Shaping a minibinder against an archaeal ABC transporter related protein

The surface this binder covers has a largely hydrophobic middle, with aromatic side chains from a strand and nearby helices, and charged loops at its edges. It belongs to an ABC transporter related protein from Thermoprotei. All structures here are modeled, so read every effect on binding as a prediction, not a measurement.

Target sequence: MIELKDLTKYYGRARGIEHVTFSVNNGEVVGLVGLNGAGKTTTIKVTAGVLRPTSGDAIIDGISIVSDKVEASRRVGWVPELPNFEDDFRAKDYLVYLAGYYNITGRQADELAERLLAEVGLSGAEGRRLREYSQGMRKRFALAASMISDPDNYLFDEVLNGLDPQGIAFFRKFALDSRQGGKAILFSSHILSEVQNVANRVVFIHRGRAIAVKAMDEIMAEARAAVKVVVANPDDKVLDVLSQLGKARAMGRDSFEVSGASPDQVTSQLVARGYKVMQVTQVGGLEEYFFSLIGGEGS

Starting binder, 82 residues: MAKIRIHVSRALAGVSAIVPASVSDEEIAAIVRKLKRAFAKRYGDSDDLDDLPVQVVPAKRPRRPYGPATFSPRVNVADLDD

A model of the two together, with the target as the first chain:
Amino acid sequence: MIELKDLTKYYGRARGIEHVTFSVNNGEVVGLVGLNGAGKTTTIKVTAGVLRPTSGDAIIDGISIVSDKVEASRRVGWVPELPNFEDDFRAKDYLVYLAGYYNITGRQADELAERLLAEVGLSGAEGRRLREYSQGMRKRFALAASMISDPDNYLFDEVLNGLDPQGIAFFRKFALDSRQGGKAILFSSHILSEVQNVANRVVFIHRGRAIAVKAMDEIMAEARAAVKVVVANPDDKVLDVLSQLGKARAMGRDSFEVSGASPDQVTSQLVARGYKVMQVTQVGGLEEYFFSLIGGEGS
Amino acid sequence: MAKIRIHVSRALAGVSAIVPASVSDEEIAAIVRKLKRAFAKRYGDSDDLDDLPVQVVPAKRPRRPYGPATFSPRVNVADLDD
């Protein structure tokens, strides 16, 4: 469980964040949404204990990052936007080295390191030096490193940035599995369609302040979010299949609209039932909600 | 031949440099100040730099790590600001 209590950070006189208050409960995936410079990275770094707050606190599993940052930091897996390591280490050796901090040694450390590298799709690269990793491989390795202690809390800063589609698919599965496992995830992304796919709550941050905290279902309803799909081989059962996912209606002979489901859910269910999906389009949603909230068009 | 590592960290973040073990205490203090500024530049913390934990350890991979800083790149002291 992650709790931010009046969390405030100034860099001298320059505002980072002010009075940021929210929680990430066990079994929640919370998206932190805001423009560049709104305070997303500052929020994550202070909550991870990497930066000291000017005032307020962050509480990780009941442990203050102000009074006991070492113990709090043991309870969190952190991935920075630009992960950098001891680049002379071979990847497996570095994970074994880090496992020693958590009293995991010998064969257990070797097996853990191999398992984590396989989970993040780095099988076959275990013996390579970290300086030889591409940026996408470094992000995957950072995810593996964050998982060594099997923490109940995760803090991810622009974690999707630099991942290929396979890496993004891995992150979606990781977030779903972590949510089902009772873990707490706070992550930032400027890729709002992916936030919409994985988060069950969203914190909107603007000019260093948390201006709204909303359930994803509430956001989608208020934004009148829907998925438009075109099916090449429609029959009279398509609407029944889509109605199992949410509120569905026919827009034409081969065109349908579904509220309360994601594009991926719609596509997966239709393809699993043998339908050929010709087009899937998100209408409305998180991005439109965000910009209306910060007063972009106002109307 | 013998080298030391100077490591500045907070929580899971750090920065380090490897230098000859023959450097003086004055040179170590200067390197520490440069590393603390590099930490602040990399992670954005300009306050409480005097309180940043510092470790001086042998440069070879120790049996126990110099700290839990998962993200702790090594920098070249020559590339750091005075």

Each variant makes its changes to the parent, the best design so far, and is compared with it.

Q: Binder Ala11 rests on target Gly49 and Val50, Ser46 grazes Tyr11 and Gly12, and Arg74 forms a salt bridge with Asp88. What do A11G, S46P and R74M do?

A: The variant ranks far lower. The model cannot place it reliably, so there are no new contacts to read. Methionine cannot form the salt bridge, which may contribute.

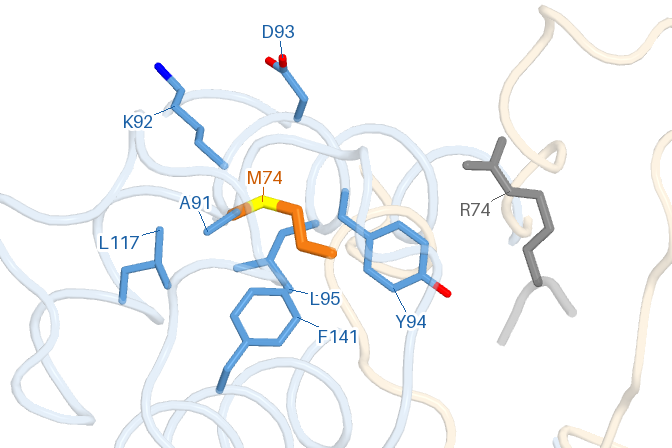
R74M overlaid on the parent's pose near target Tyr94, Leu95 and Phe141, with the old side chain gray, the new one orange and the target blue. Each close-up shows one of several predicted models, with close polar atoms joined by dashes; the text goes by what most predictions agree on, which may be fewer bonds.

Q: What about A11K, P68E and F71I? Binder Ala11 touches target Gly49 and Val50, Pro68 lies against Tyr101, and Phe71 nestles among Trp78, Pro80, Pro83, Phe85 and Ala142.

A: These are predicted to be very harmful, again with no dependable pose. New charges beside nonpolar surface and a smaller residue in the pocket are all plausible causes.

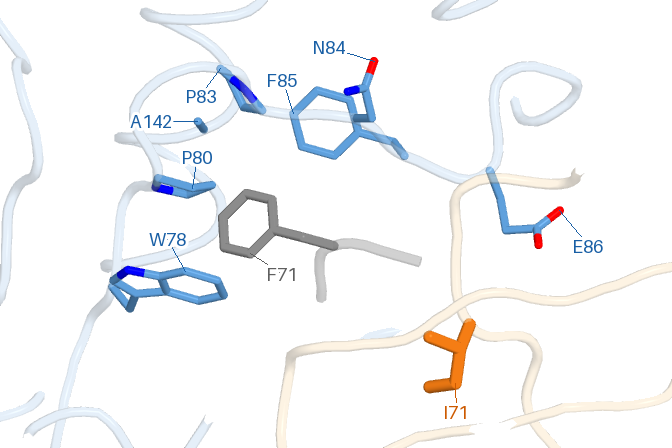
F71I overlaid on the parent's pose, with target Trp78, Pro80, Pro83 and Phe85.

Q: How do A11G, P53E and Y66P fare? Binder Ala11 sits on target Gly49 and Val50, Pro53 has no lasting contact, and Tyr66 makes a backbone hydrogen bond to Tyr97.

A: This variant ranks higher and becomes the parent. The new glycine and proline only brush target Ser73 and Tyr97, and the glutamate finds no steady partner. However, binder Leu12, Asp48 and Arg64 gain contact with target Val76, Arg52 and Gly100, respectively, suggesting that the loops settle better.

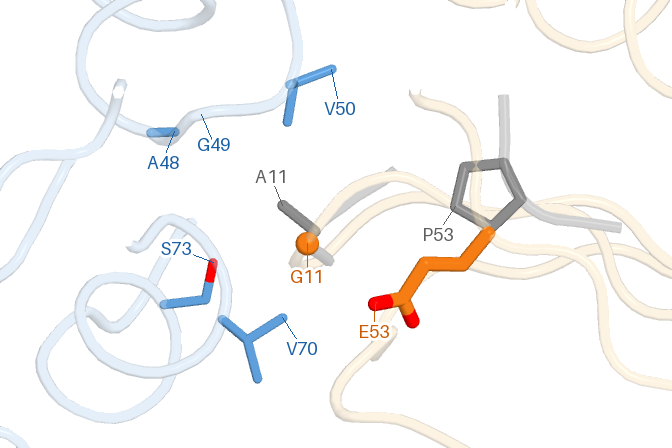
A11G and P53E near target Gly49, Val50, Val70 and Ser73.

Q: Binder Arg64 lies on target Gly100 and hydrogen-bonds to Asn103, while Phe71 fills the pocket between Trp78 and Phe85. What follows from R64I and F71L?

A: The calculation strongly disfavors them. The isoleucine loses the target, and the leucine keeps only target Phe85. An aliphatic side chain probably fills this pocket less well than a flat ring, though the lost hydrogen bond may also count.

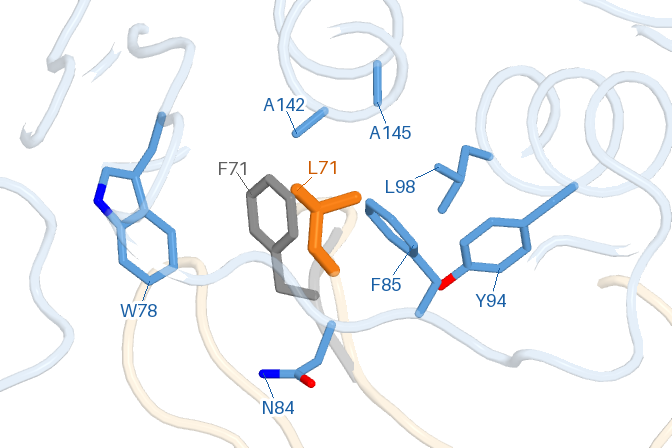
F71L with target Trp78, Phe85 and Ala142.

Q: What happens with L12F, G44N and R74G? Binder Leu12 touches target Ser73, Val76 and Trp78, Gly44 skims Tyr11 and Leu51, and Arg74 pairs with Glu86 and Asp88.

A: The result is a much poorer predicted binder, with no trustworthy pose. Phenylalanine may crowd its site, and glycine gives up the charge pairing.

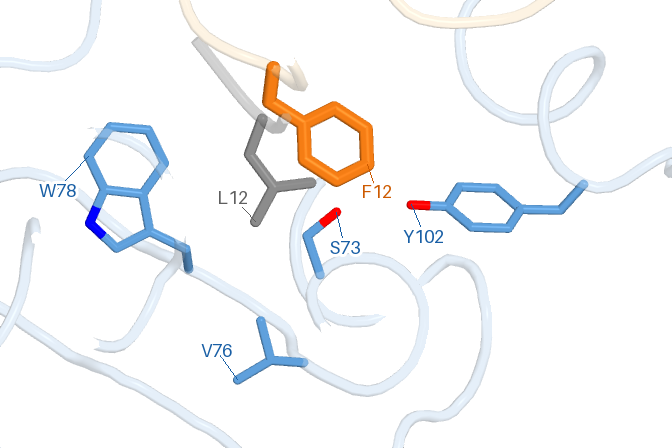
L12F beside target Ser73, Val76 and Trp78.

Q: Binder Asp45 pairs with target Lys9 and touches Leu51, and Arg64 meets Gly100 and Asn103. What is the effect of D45N and R64E?

A: They are predicted to impair binding greatly. Neutral asparagine loses the salt bridge and only grazes target Leu51, while glutamate makes no steady contact. Both changes likely loosen the edges of the interface.

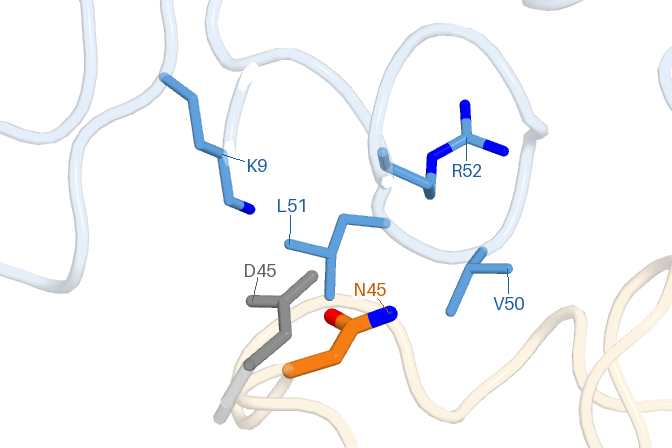
D45N near target Lys9, Leu51 and Arg52.

Q: And R5Q, Y43F and R61K? Binder Arg5 pairs with target Glu86, Tyr43 touches Val50 and Trp78 and bonds to Lys45 through its backbone, and Arg61 has no steady partner.

A: This variant falls far lower in the ranking. Phenylalanine keeps the tyrosine's contacts and lysine stays free, but glutamine loses target Glu86. Binder Arg74 also loses its salt bridge to target Asp88, so weaker pairing with this acidic loop is the likeliest explanation.

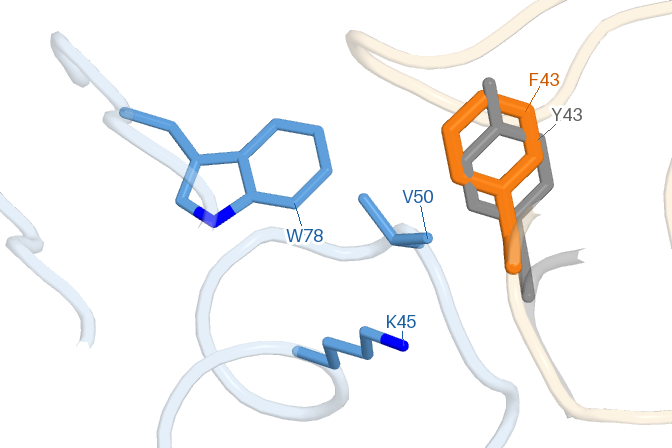
Y43F with target Lys45, Val50 and Trp78.

Q: Neither binder Ser16 nor Leu52 steadily touches the target. What do S16V and L52A do?

A: They are predicted to be helpful and are carried forward. The valine meets target Glu86, while the alanine stays clear. Binder Gly11 gains a backbone hydrogen bond with target Gly49, and binder Arg5 bonds to target Tyr97. Valine suits strands and may steady this one.

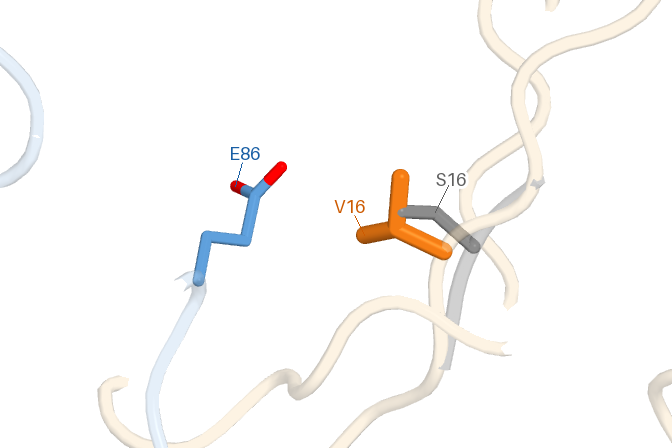
S16V next to target Glu86.

Q: Binder Arg63 grazes target Tyr97, Pro68 rests on Ser73, Arg74 and Tyr101, and Pro73 on Asn84. How do R63M, P68D and P73H compare?

A: The variant ranks lower. Methionine makes only glancing contacts, and histidine keeps target Asn84. Aspartate trades the proline's packing for a hydrogen bond to target Ser73, perhaps a poor exchange beside an aromatic ring.

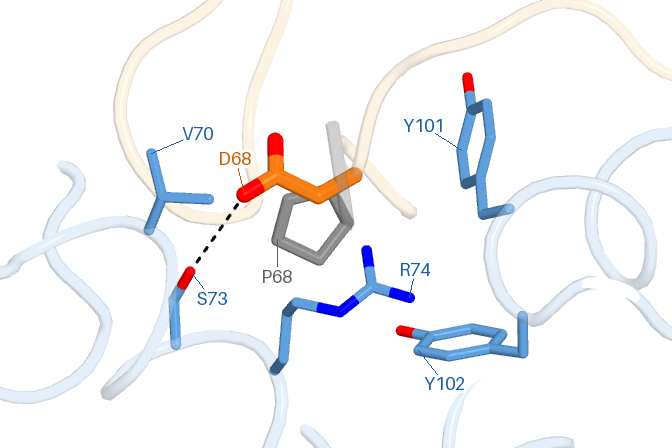
P68D among target Val70, Ser73, Arg74 and Tyr101.

Q: What comes of P73M and N76D, where binder Pro73 touches target Asn84 and binder Asn76 has no steady contact?

A: The calculation favors this pair, giving a new parent. Methionine keeps target Asn84 and aspartate stays free. Binder Ser72 gains a backbone hydrogen bond with target Glu86, and binder Arg42 bonds to the backbone of target Leu82, though binder Val16 leaves Glu86. Removing proline may free the strand to pair, but the histidine variant made the same Ser72 bond, so that alone does not explain the gain.

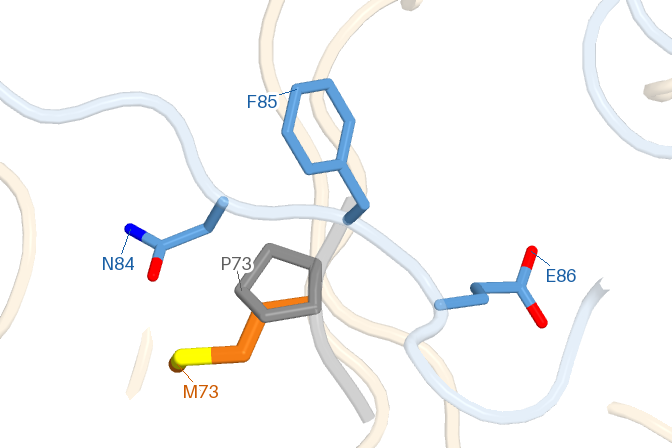
P73M alongside target Asn84, Phe85 and Glu86.

Q: Binder Leu12 shares a backbone hydrogen bond with target Ala48 and also touches Ser73, Val76 and Trp78. Binder Thr70 touches target Ala145 and bonds through its backbone to Tyr94. What do L12A and T70K bring?

A: They give a poorer predicted binder. Alanine retains only target Trp78, probably being too short for the site. Lysine keeps the Tyr94 bond but moves to target Leu98 and Tyr102.

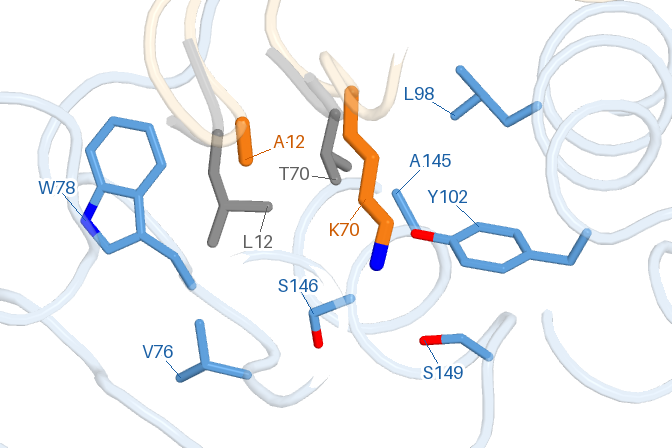
T70K and L12A with target Val76, Trp78, Leu98 and Tyr102.

Q: What about L12M and D51R? Binder Leu12 spans target Ala48 to Trp78 in that same site, and binder Asp51 pairs with target Arg52 and Lys69.

A: These are strongly disfavored by the calculation. Methionine holds target Ser73 and Trp78 but loses Ala48 and Val76. Arginine makes no lasting contact, plausibly repelled by the basic patch.

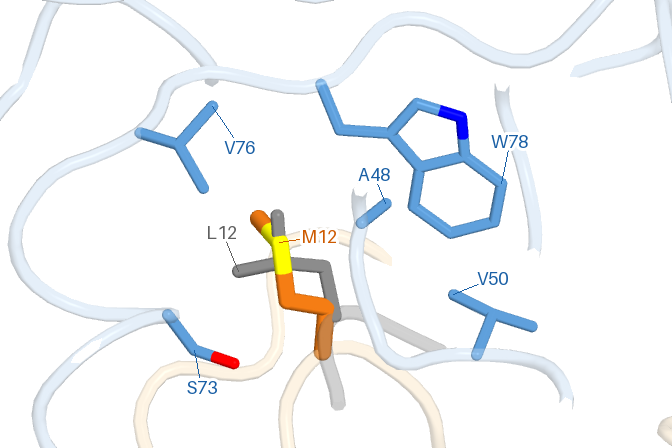
L12M near target Ala48, Ser73, Val76 and Trp78.

Q: Binder Phe39 leans on target Val50, and binder Leu49 brushes target Arg52. How do F39H and L49G fare?

A: They are predicted to impair binding. Histidine only skims target Val50, glycine still grazes Arg52, and binder Arg10 loses its hold on target Val50, Leu51 and Lys69. A polar ring may cover valine poorly, and glycine may slacken the loop.

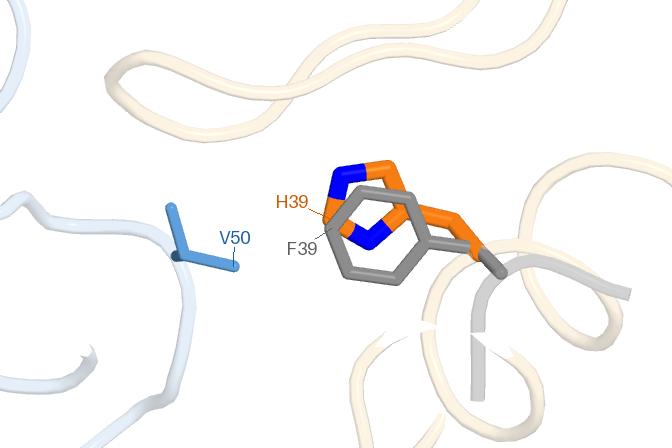
F39H facing target Val50.

Q: With binder Leu12 against target Ala48, Ser73, Val76 and Trp78, and Thr70 at Tyr94 and Ala145, what do L12H and T70P do?

A: This variant ranks lower. Histidine hydrogen-bonds to the backbone of target Ser73 and Val76, while proline keeps the threonine's contacts and adds target Leu98. The loop's backbone bonds to target Ala48 and Gly49 disappear, which may outweigh those gains.

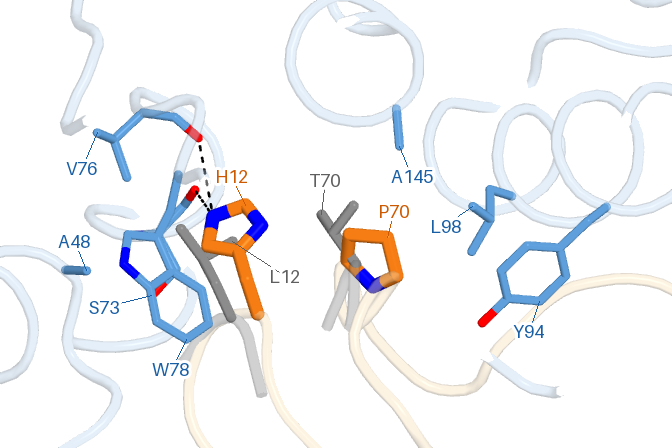
L12H and T70P with target Ser73, Val76, Trp78, Tyr94 and Leu98.

Q: And L12I with T70D, replacing the same binder leucine by target Ala48 and Trp78 and the threonine by Tyr94 and Ala145?

A: The pair is predicted to be very harmful. Isoleucine keeps only target Ser73 and Trp78, and the loop's backbone bonds to Ala48 and Gly49 are lost again. Aspartate loses the bond to target Tyr94 and hardly engages its neighbors, probably because charge suits this nonpolar spot poorly.

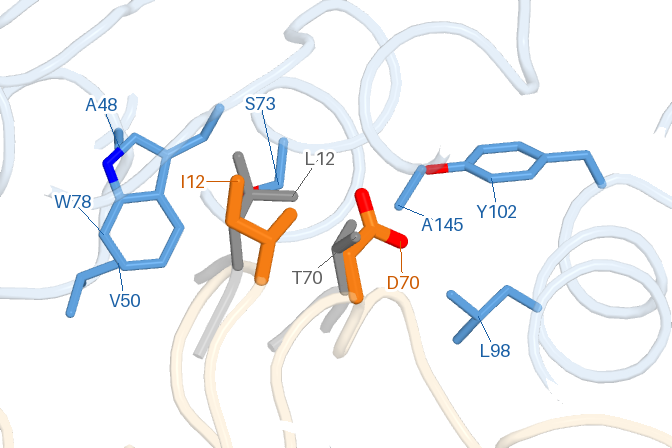
L12I and T70D with target Ser73, Trp78, Leu98 and Ala145.

The best design carries A11G, S16V, L52A, P53E, Y66P, P73M and N76D. It ranks far higher than the start, and its interface is confidently predicted.

Final sequence: MAKIRIHVSRGLAGVVAIVPASVSDEEIAAIVRKLKRAFAKRYGDSDDLDDAEVQVVPAKRPRRPPGPATFSMRVDVADLDD

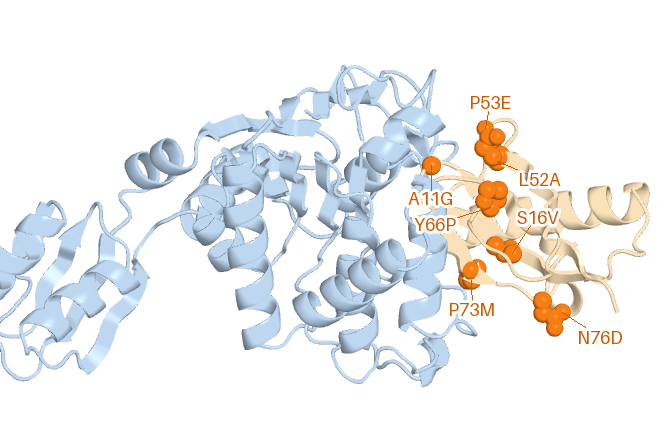
The final complex, with the target pale blue, the binder pale orange and changed side chains as orange spheres.

What the predictions favor is inferred from grouped changes, since none was tested alone. At the core, they favor an aromatic ring at binder position 71, between target Trp78 and Phe85, and leucine at 12, with the binder's Gly11 and Leu12 bonding to the target backbone at Gly49 and Ala48. Binder Phe39, Pro68 and Thr70 supply uncharged packing nearby.

At the edges, they favor binder Arg5 and Arg74 facing target Glu86 and Asp88, binder Asp45 and Asp51 facing target Lys9, Arg52 and Lys69, and binder Arg64 reaching target Asn103. The models argue against removing or reversing those charges, adding charge at binder positions 68 or 70, shrinking Phe71, or replacing Leu12 even with a close relative.